The target was the ABM domain-containing protein from *Elasticomyces elasticus*.

Target sequence: MAETNPITLVAIVRIKDGKEARAKELWRMMHEDILANEFGRVAFRLHHQTDQPGTYIVIYEYASEAVRDEFMAKPLHVKVSTASKSEGLLVREVELGTDIRWVRPVEFQ

Starting design, a nanobody (VHH), with residues in both chains numbered sequentially: QVQLVETGGGLVQPGGSLRLSCTASGFSIKYETMTWYRQAPGKQRELVAVISASSKYINYTDSVRGRFTISRDNTKNMVYLQMNSLKPEDTAVYYCNVINSYSWGQGTQVTVSS

All structures and binding outcomes reported here were computed from predicted interfaces; none has been measured.

The variant with Asn97 to Ser gave a large gain in predicted affinity over the starting design and became the working design. Position 97 lies in CDR3, close to Lys85 of the target. Asn97 had made only slight contact with that lysine, whereas Ser97 formed a side-chain hydrogen bond to it. Val2, in the framework, also came to rest against target Glu95. A plausible reading is that a smaller polar side chain suited the space beside Lys85 better than the bulkier amide did.

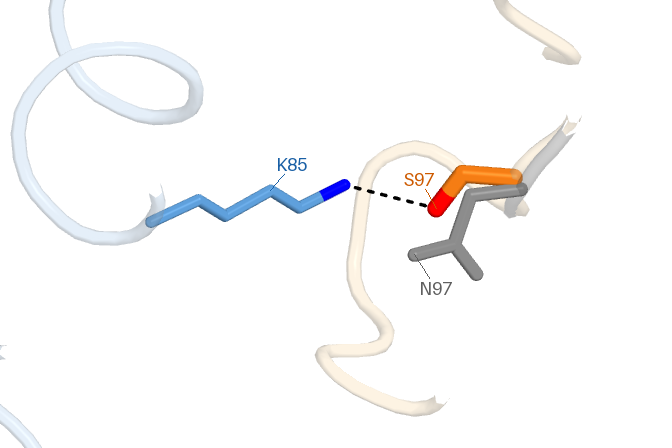
Close-up of Asn97 to Ser, with the old side chain in gray, the new one in orange and target residue Lys85 in blue. Throughout, dashed lines are the polar contacts of just the one model drawn; only those that persist from model to model count as bonds in the text.

The next variant carried Ser103 to Lys, near the end of CDR3; relative to the working design, its predicted binding deteriorated, and Ser103 was retained. Ser103 had only light contact with target residues Glu93, Val94 and Glu95. Lys103 packed against Glu93, a reasonable match of charge. Elsewhere, however, Val2 lost its contact with Glu95, Asn100 lost its contact with target Leu9, and the backbone pairing between Tyr102 and target Val94 disappeared. The new contact probably did not repay those losses.

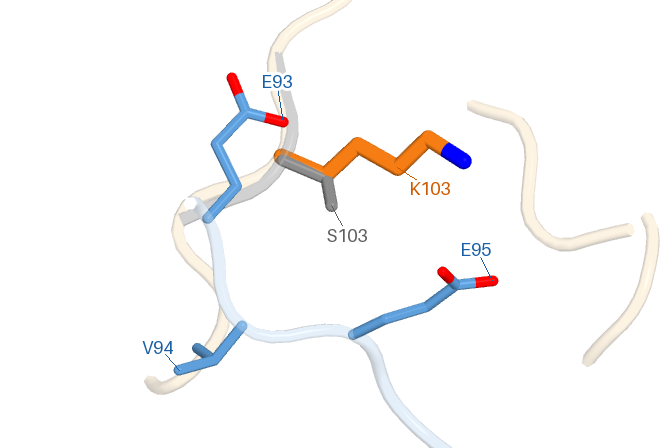
Close-up of Ser103 to Lys, with target residues Glu93, Val94 and Glu95.

The verdict on Val50 to Gln, in CDR2, was reduced predicted binding, and the working design stayed as it was. Val50 had packed against Val78 of the target. Gln50 gave up that contact, and its side chain instead formed a hydrogen bond to the backbone of target Met72. Around it, Leu47 also lost its packing on Val78, and Thr33 lost its contact with Met72. Tyr31 exchanged its packing on Arg68 for a backbone hydrogen bond to the same residue and new contacts with target Ile7 and Trp102. The likely cost was the placing of a polar side chain in a largely nonpolar patch.

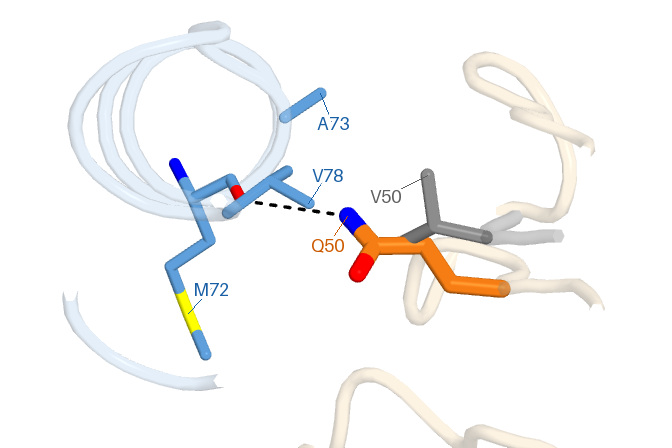
Close-up of Val50 to Gln, with target residues Met72, Ala73 and Val78.

The variant with Thr33 to Trp, in CDR1, showed a large loss in predicted affinity and was not carried forward. In the working design, Thr33 was a modest side chain resting against target Met72. With Trp33 the model gave no reliable placement of the binder, so no replacement contacts can be described. The size of the tryptophan is the simplest explanation, since it would have needed far more room than threonine.

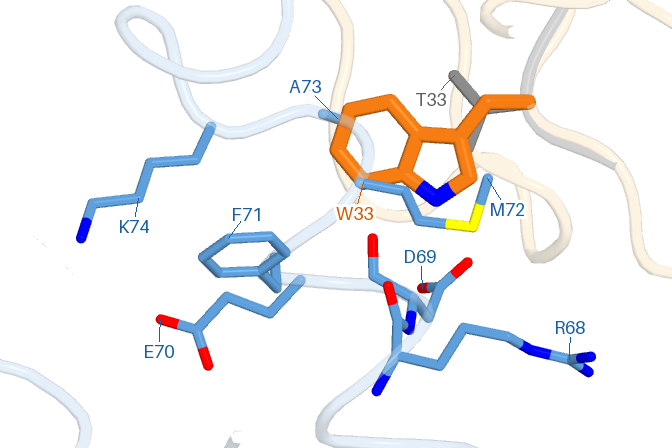
Close-up of Thr33 to Trp, laid onto the earlier design's pose, with target residues Arg68, Asp69, Glu70, Phe71, Met72, Ala73 and Lys74.

The next substitution was Ser54 to Arg, in CDR2; relative to the working design, predicted binding deteriorated sharply, and Ser54 was kept. Ser54 had held target Asp69 twice, through a backbone hydrogen bond and through its side chain. The arginine variant had no dependable predicted pose. Arginine's positive charge should in principle have suited Asp69, so its much greater length and bulk were the more likely problem.

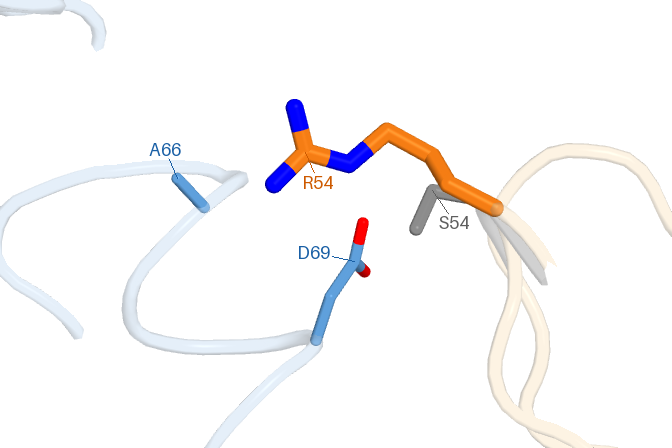
Close-up of Ser54 to Arg, with target residues Ala66 and Asp69.

The verdict on Asn100 to Asp, in CDR3, was improved predicted binding, and the variant became the working design. Asn100 had packed against target Leu9; Asp100 itself made only light contact with Leu9, Arg68, Met72 and Leu96. The clearer changes were in its surroundings. Glu32 of the binder exchanged a hydrogen bond with target Trp102 for a salt bridge with Arg68, Tyr31 exchanged packing on Arg68 for a backbone hydrogen bond to it, and Tyr37 packed against Lys85. The backbone pairing of Tyr102 with Val94 was lost. Added negative charge near the basic Arg68 may account for the gain.

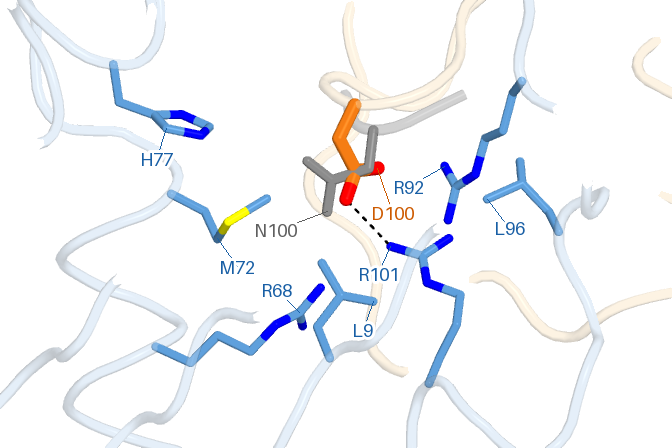
Close-up of Asn100 to Asp, with target residues Leu9, Arg68, Met72, His77, Arg92, Leu96 and Arg101.

The variant with Ser54 to Gln gave a large loss in predicted affinity, and the working design was unchanged. Ser54 still made its backbone and side-chain hydrogen bonds to target Asp69. Gln54 is polar and uncharged, yet the model could not place this variant with confidence either. Together with the earlier arginine result, this suggested that side-chain length, more than charge, was poorly tolerated here.

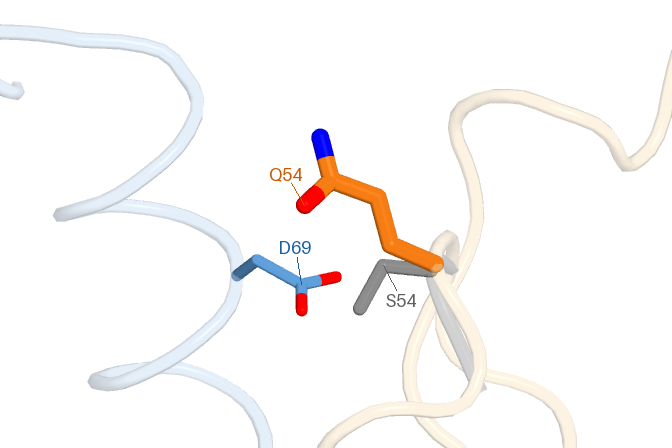
Close-up of Ser54 to Gln, with target residue Asp69.

The next variant replaced Val50 with Arg; relative to the working design, its predicted binding deteriorated greatly, and Val50 remained. The valine packed against target Val78, a contact between two nonpolar side chains. No trustworthy pose was obtained for Arg50, so its contacts are unknown. A long, charged side chain probably fitted this nonpolar contact even less well than the glutamine tried earlier.

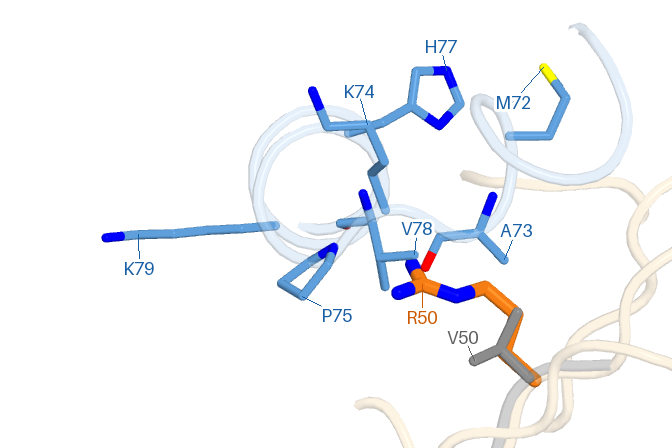
Close-up of Val50 to Arg, laid onto the earlier design's pose, with target residues Met72, Ala73, Lys74, Pro75, His77, Val78 and Lys79.

The verdict on the paired substitutions Val98 to Leu and Ser101 to Tyr, both in CDR3, was strongly reduced predicted binding, and neither was kept. Both positions retained their backbone hydrogen bonds to target Lys85. Leu98 lost the packing on Leu96 that Val98 had made, while Tyr101 gained contacts with Val94, Glu95 and Leu96. Ile99 added a backbone hydrogen bond to Ser81. Against this, two links to target Arg68 vanished: the backbone hydrogen bond from Tyr31 and the salt bridge from Glu32. Losing that salt bridge may have outweighed the added packing, but the pair does not show which substitution was responsible.

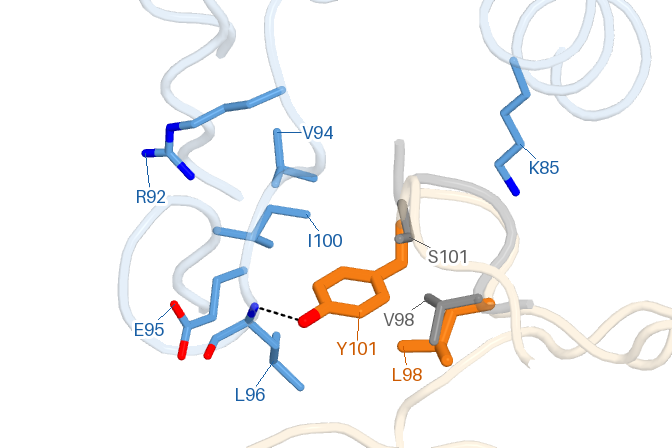
Close-up of Val98 to Leu and Ser101 to Tyr, with target residues Lys85, Arg92, Val94, Glu95, Leu96 and Ile100.

The variant with Ile99 to Leu and Ser101 to Ala, also in CDR3, showed a loss in predicted affinity, and the working design stood. Leu99 kept the isoleucine's packing on target His77 and Val78, and added contact with Ser81 and a backbone hydrogen bond to Lys85. Ala101 kept the backbone hydrogen bond to Lys85 that Ser101 had made. Glu32 gave up its salt bridge with Arg68 for contact with Leu96 and a hydrogen bond to Trp102, Tyr37 lost its packing on Lys85, and Tyr102 regained its backbone pairing with Val94. The local contacts thus looked sound; the missing salt bridge is one possible cause, and the two substitutions cannot be separated.

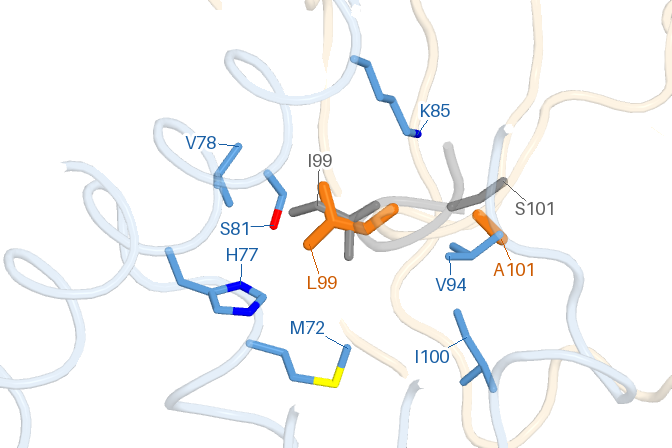
Close-up of Ile99 to Leu and Ser101 to Ala, with target residues Met72, His77, Val78, Ser81, Lys85, Val94 and Ile100.

Ser54 to Arg was then tested again, this time in the working design that carried Asp100; relative to that design, predicted binding deteriorated greatly, and Ser54 was retained. This time the pose was resolved. Arg54 kept the backbone hydrogen bond to target Asp69 and packed against that residue, but the side-chain hydrogen bond made by serine was gone. Glu32 exchanged its salt bridge with Arg68 for a hydrogen bond to Trp102, and Val98 lost its contact with Leu96. Tyr102 gained packing and backbone pairing with Val94. Contact with an oppositely charged aspartate apparently did not make up for the serine's compact fit.

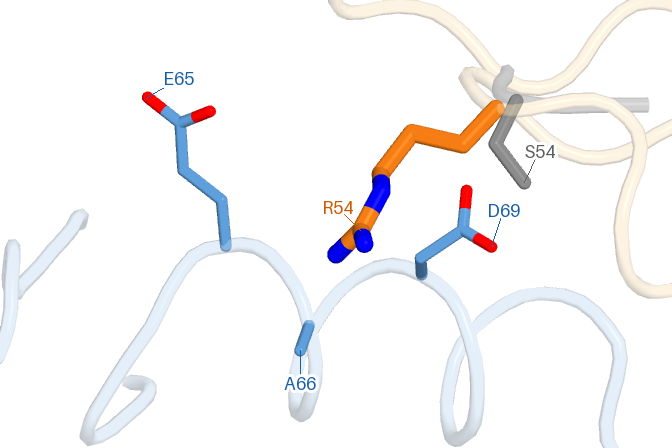
Close-up of Ser54 to Arg in the design carrying Asp100, with target residues Glu65, Ala66 and Asp69.

The verdict on Ser101 to Asp with Tyr102 to Phe, neighbors in CDR3, was improved predicted binding, and both entered the working design. Asp101 preserved the backbone hydrogen bond to target Lys85, added a salt bridge with Arg92 and packed against Leu96. Tyr102 had rested against Lys85 and Leu90; Phe102 instead contacted Val13, Leu90, Val91 and Arg92. The new pairing of opposite charges at Arg92 offers a reasonable explanation, although the contribution of each substitution was not isolated.

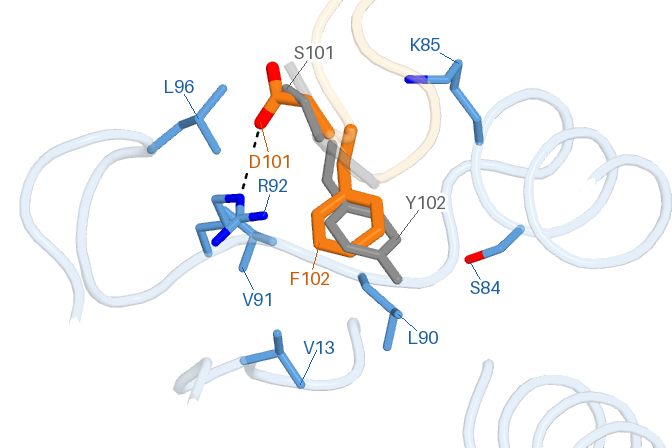
Close-up of Ser101 to Asp and Tyr102 to Phe, with target residues Val13, Ser84, Lys85, Leu90, Val91, Arg92 and Leu96.

The variant with Val98 to Phe gave a large loss in predicted affinity and was set aside. Phe98 kept the backbone hydrogen bond to target Lys85 but packed against Ile100 rather than Leu96. Ile99 gained contact with Met72. Tyr31 now packed against Arg68, having lost its backbone hydrogen bond to that residue and its contact with Trp102, and the salt bridge between Glu32 and Arg68 was also lost. The larger aromatic ring may have disturbed these neighboring contacts.

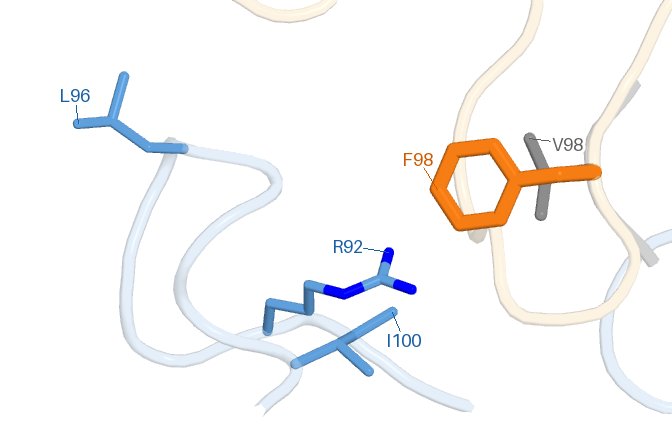
Close-up of Val98 to Phe, with target residues Arg92, Leu96 and Ile100.

The next variant carried Ser97 to Lys; relative to the working design, predicted binding deteriorated greatly, and Ser97 was kept. Ser97 supplied the side-chain hydrogen bond to target Lys85. The lysine variant yielded no reliable pose. Setting one positive charge opposite another was probably unfavorable.

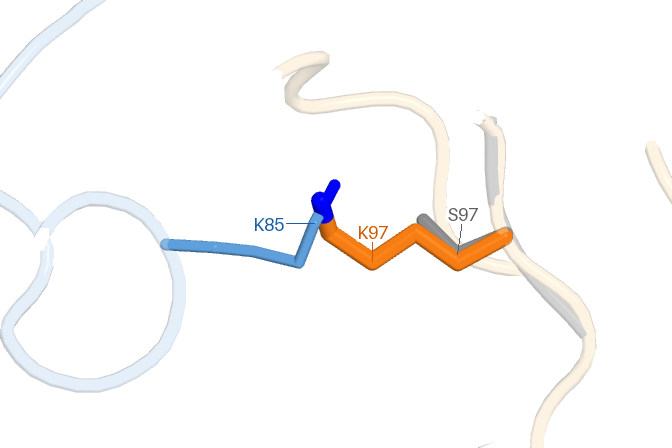
Close-up of Ser97 to Lys, laid onto the earlier design's pose, with target residue Lys85.

The verdict on the combination of Glu32 to Pro, Ser52 to Asn, Tyr57 to Met and Ser97 to Leu was strongly reduced predicted binding, and none was adopted. In the working design, Glu32 formed salt bridges with target Arg68 and Arg101, Ser52 hydrogen-bonded to and packed against Asp69, Tyr57 packed against Asp69 and Glu70, and Ser97 hydrogen-bonded to Lys85. The model could not place the combined variant reliably. Proline and leucine cannot replace the polar side-chain interactions of Glu32 and Ser97, which may have contributed, but the individual effects remain unknown.

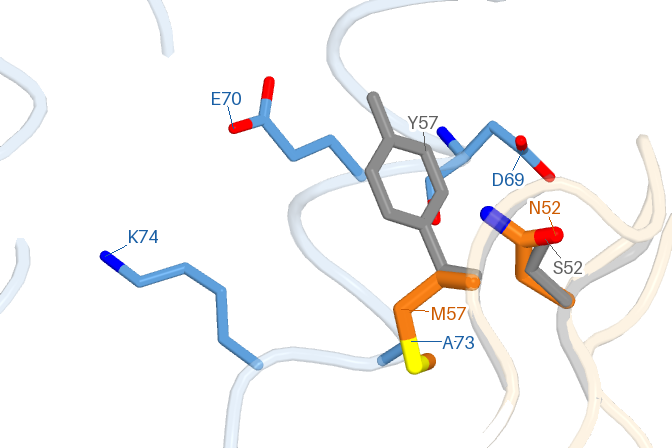
Close-up of Ser52 to Asn and Tyr57 to Met from the four-substitution variant, laid onto the earlier design's pose, with target residues Asp69, Glu70, Ala73 and Lys74.

The variant combining Phe27 to Tyr, Tyr31 to His, Val98 to Phe and Phe102 to Tyr showed a gain in predicted affinity and became the working design. Tyr27 kept the packing on target Leu96 and extended it to Gly97. His31 retained the backbone hydrogen bond to Arg68 and added a side-chain hydrogen bond to Glu65, though the contact with Trp102 was lost. Phe98 kept both the backbone hydrogen bond to Lys85 and the packing on Leu96. Tyr102 still contacted Leu90, Val91 and Arg92, but not Val13, and Ile99 gained contact with Met72. The added polar contact at Glu65 may have helped. Phe98 had fared badly alone, so its effect evidently depended on its setting; which companion mattered was not resolved.

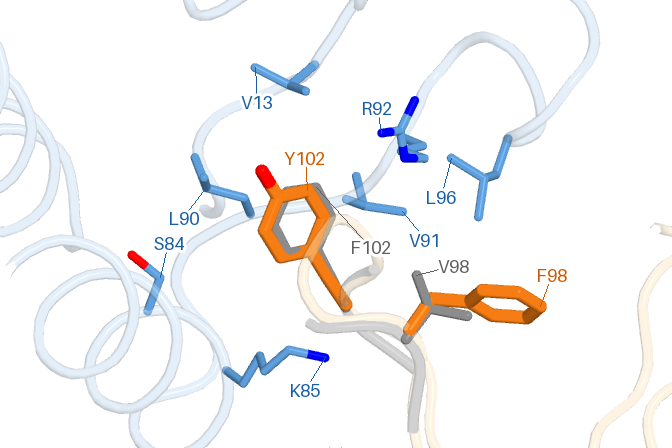
Close-up of Val98 to Phe and Phe102 to Tyr from the four-substitution variant, with target residues Val13, Ser84, Lys85, Leu90, Val91, Arg92 and Leu96.

The next variant combined Tyr27 to Phe, Thr33 to Lys, Ser54 to Glu and Tyr57 to Phe; relative to the working design, predicted binding deteriorated greatly, and all four were rejected. Tyr27 had packed against target Leu96 and Gly97, Thr33 had lain near Asp69 and Met72 with little contact, Ser54 had formed its two hydrogen bonds to Asp69, and Tyr57 had packed against Asp69 and Glu70. No dependable pose was available for the variant. Placing Glu54 near the like-charged Asp69 was a probable liability, but the set does not isolate it.

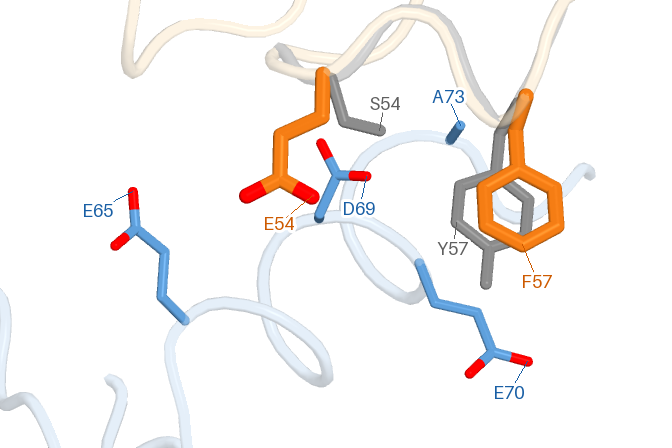
Close-up of Ser54 to Glu and Tyr57 to Phe from the four-substitution variant, laid onto the earlier design's pose, with target residues Glu65, Asp69, Glu70 and Ala73.

The best design overall was therefore the one carrying Tyr27, His31, Ser97, Phe98, Asp100 and Asp101, with Tyr102 restored to its original identity. Its predicted improvement over the starting design was large.

Best design: QVQLVETGGGLVQPGGSLRLSCTASGYSIKHETMTWYRQAPGKQRELVAVISASSKYINYTDSVRGRFTISRDNTKNMVYLQMNSLKPEDTAVYYCSFIDDYSWGQGTQVTVSS

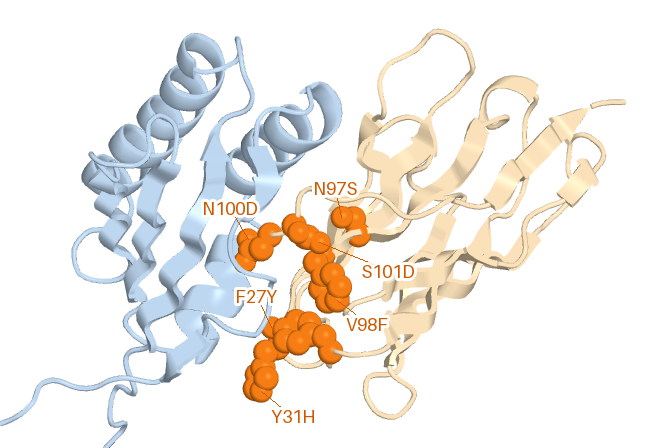
The whole final complex, with the target in pale blue, the binder in pale orange and the side chains that differ from the start shown as orange spheres.

In this design, the predicted interface rested on charged and polar anchors around a nonpolar center. Glu32 and Asp100 both formed salt bridges with target Arg68, and Asp101 formed one with Arg92. The predictions therefore favored acidic side chains at these positions, although Asp101 was supported only as part of a pair. Ser52 and Ser54 held Asp69. At position 54 a small hydroxyl side chain was favored: arginine failed in two backgrounds and glutamine in one, while glutamate appeared only in a losing combination.

Position 97 favored serine, which reached Lys85; asparagine was weaker and lysine much worse, while leucine was tested only within a losing set. Position 50 favored a compact nonpolar residue against Val78, and both glutamine and arginine were unfavorable. Position 33 favored the modest threonine over tryptophan, with lysine tested only in combination. Ile99 filled the area around Met72, His77, Val78 and Ser81, and its one replacement, leucine, belonged to a losing pair.

Aromatic residues suited positions 27 and 102, where both phenylalanine and tyrosine appeared in successful designs. Phe98 was favorable only alongside other changes, so it should not be treated as a general rule. For this target, the predictions favored acids facing Arg68 and Arg92, small hydroxyl side chains near Asp69 and Lys85, and nonpolar packing near Val78. They disfavored bulky side chains at positions 33 and 54, polar or charged ones at position 50, and lysine at positions 97 and 103.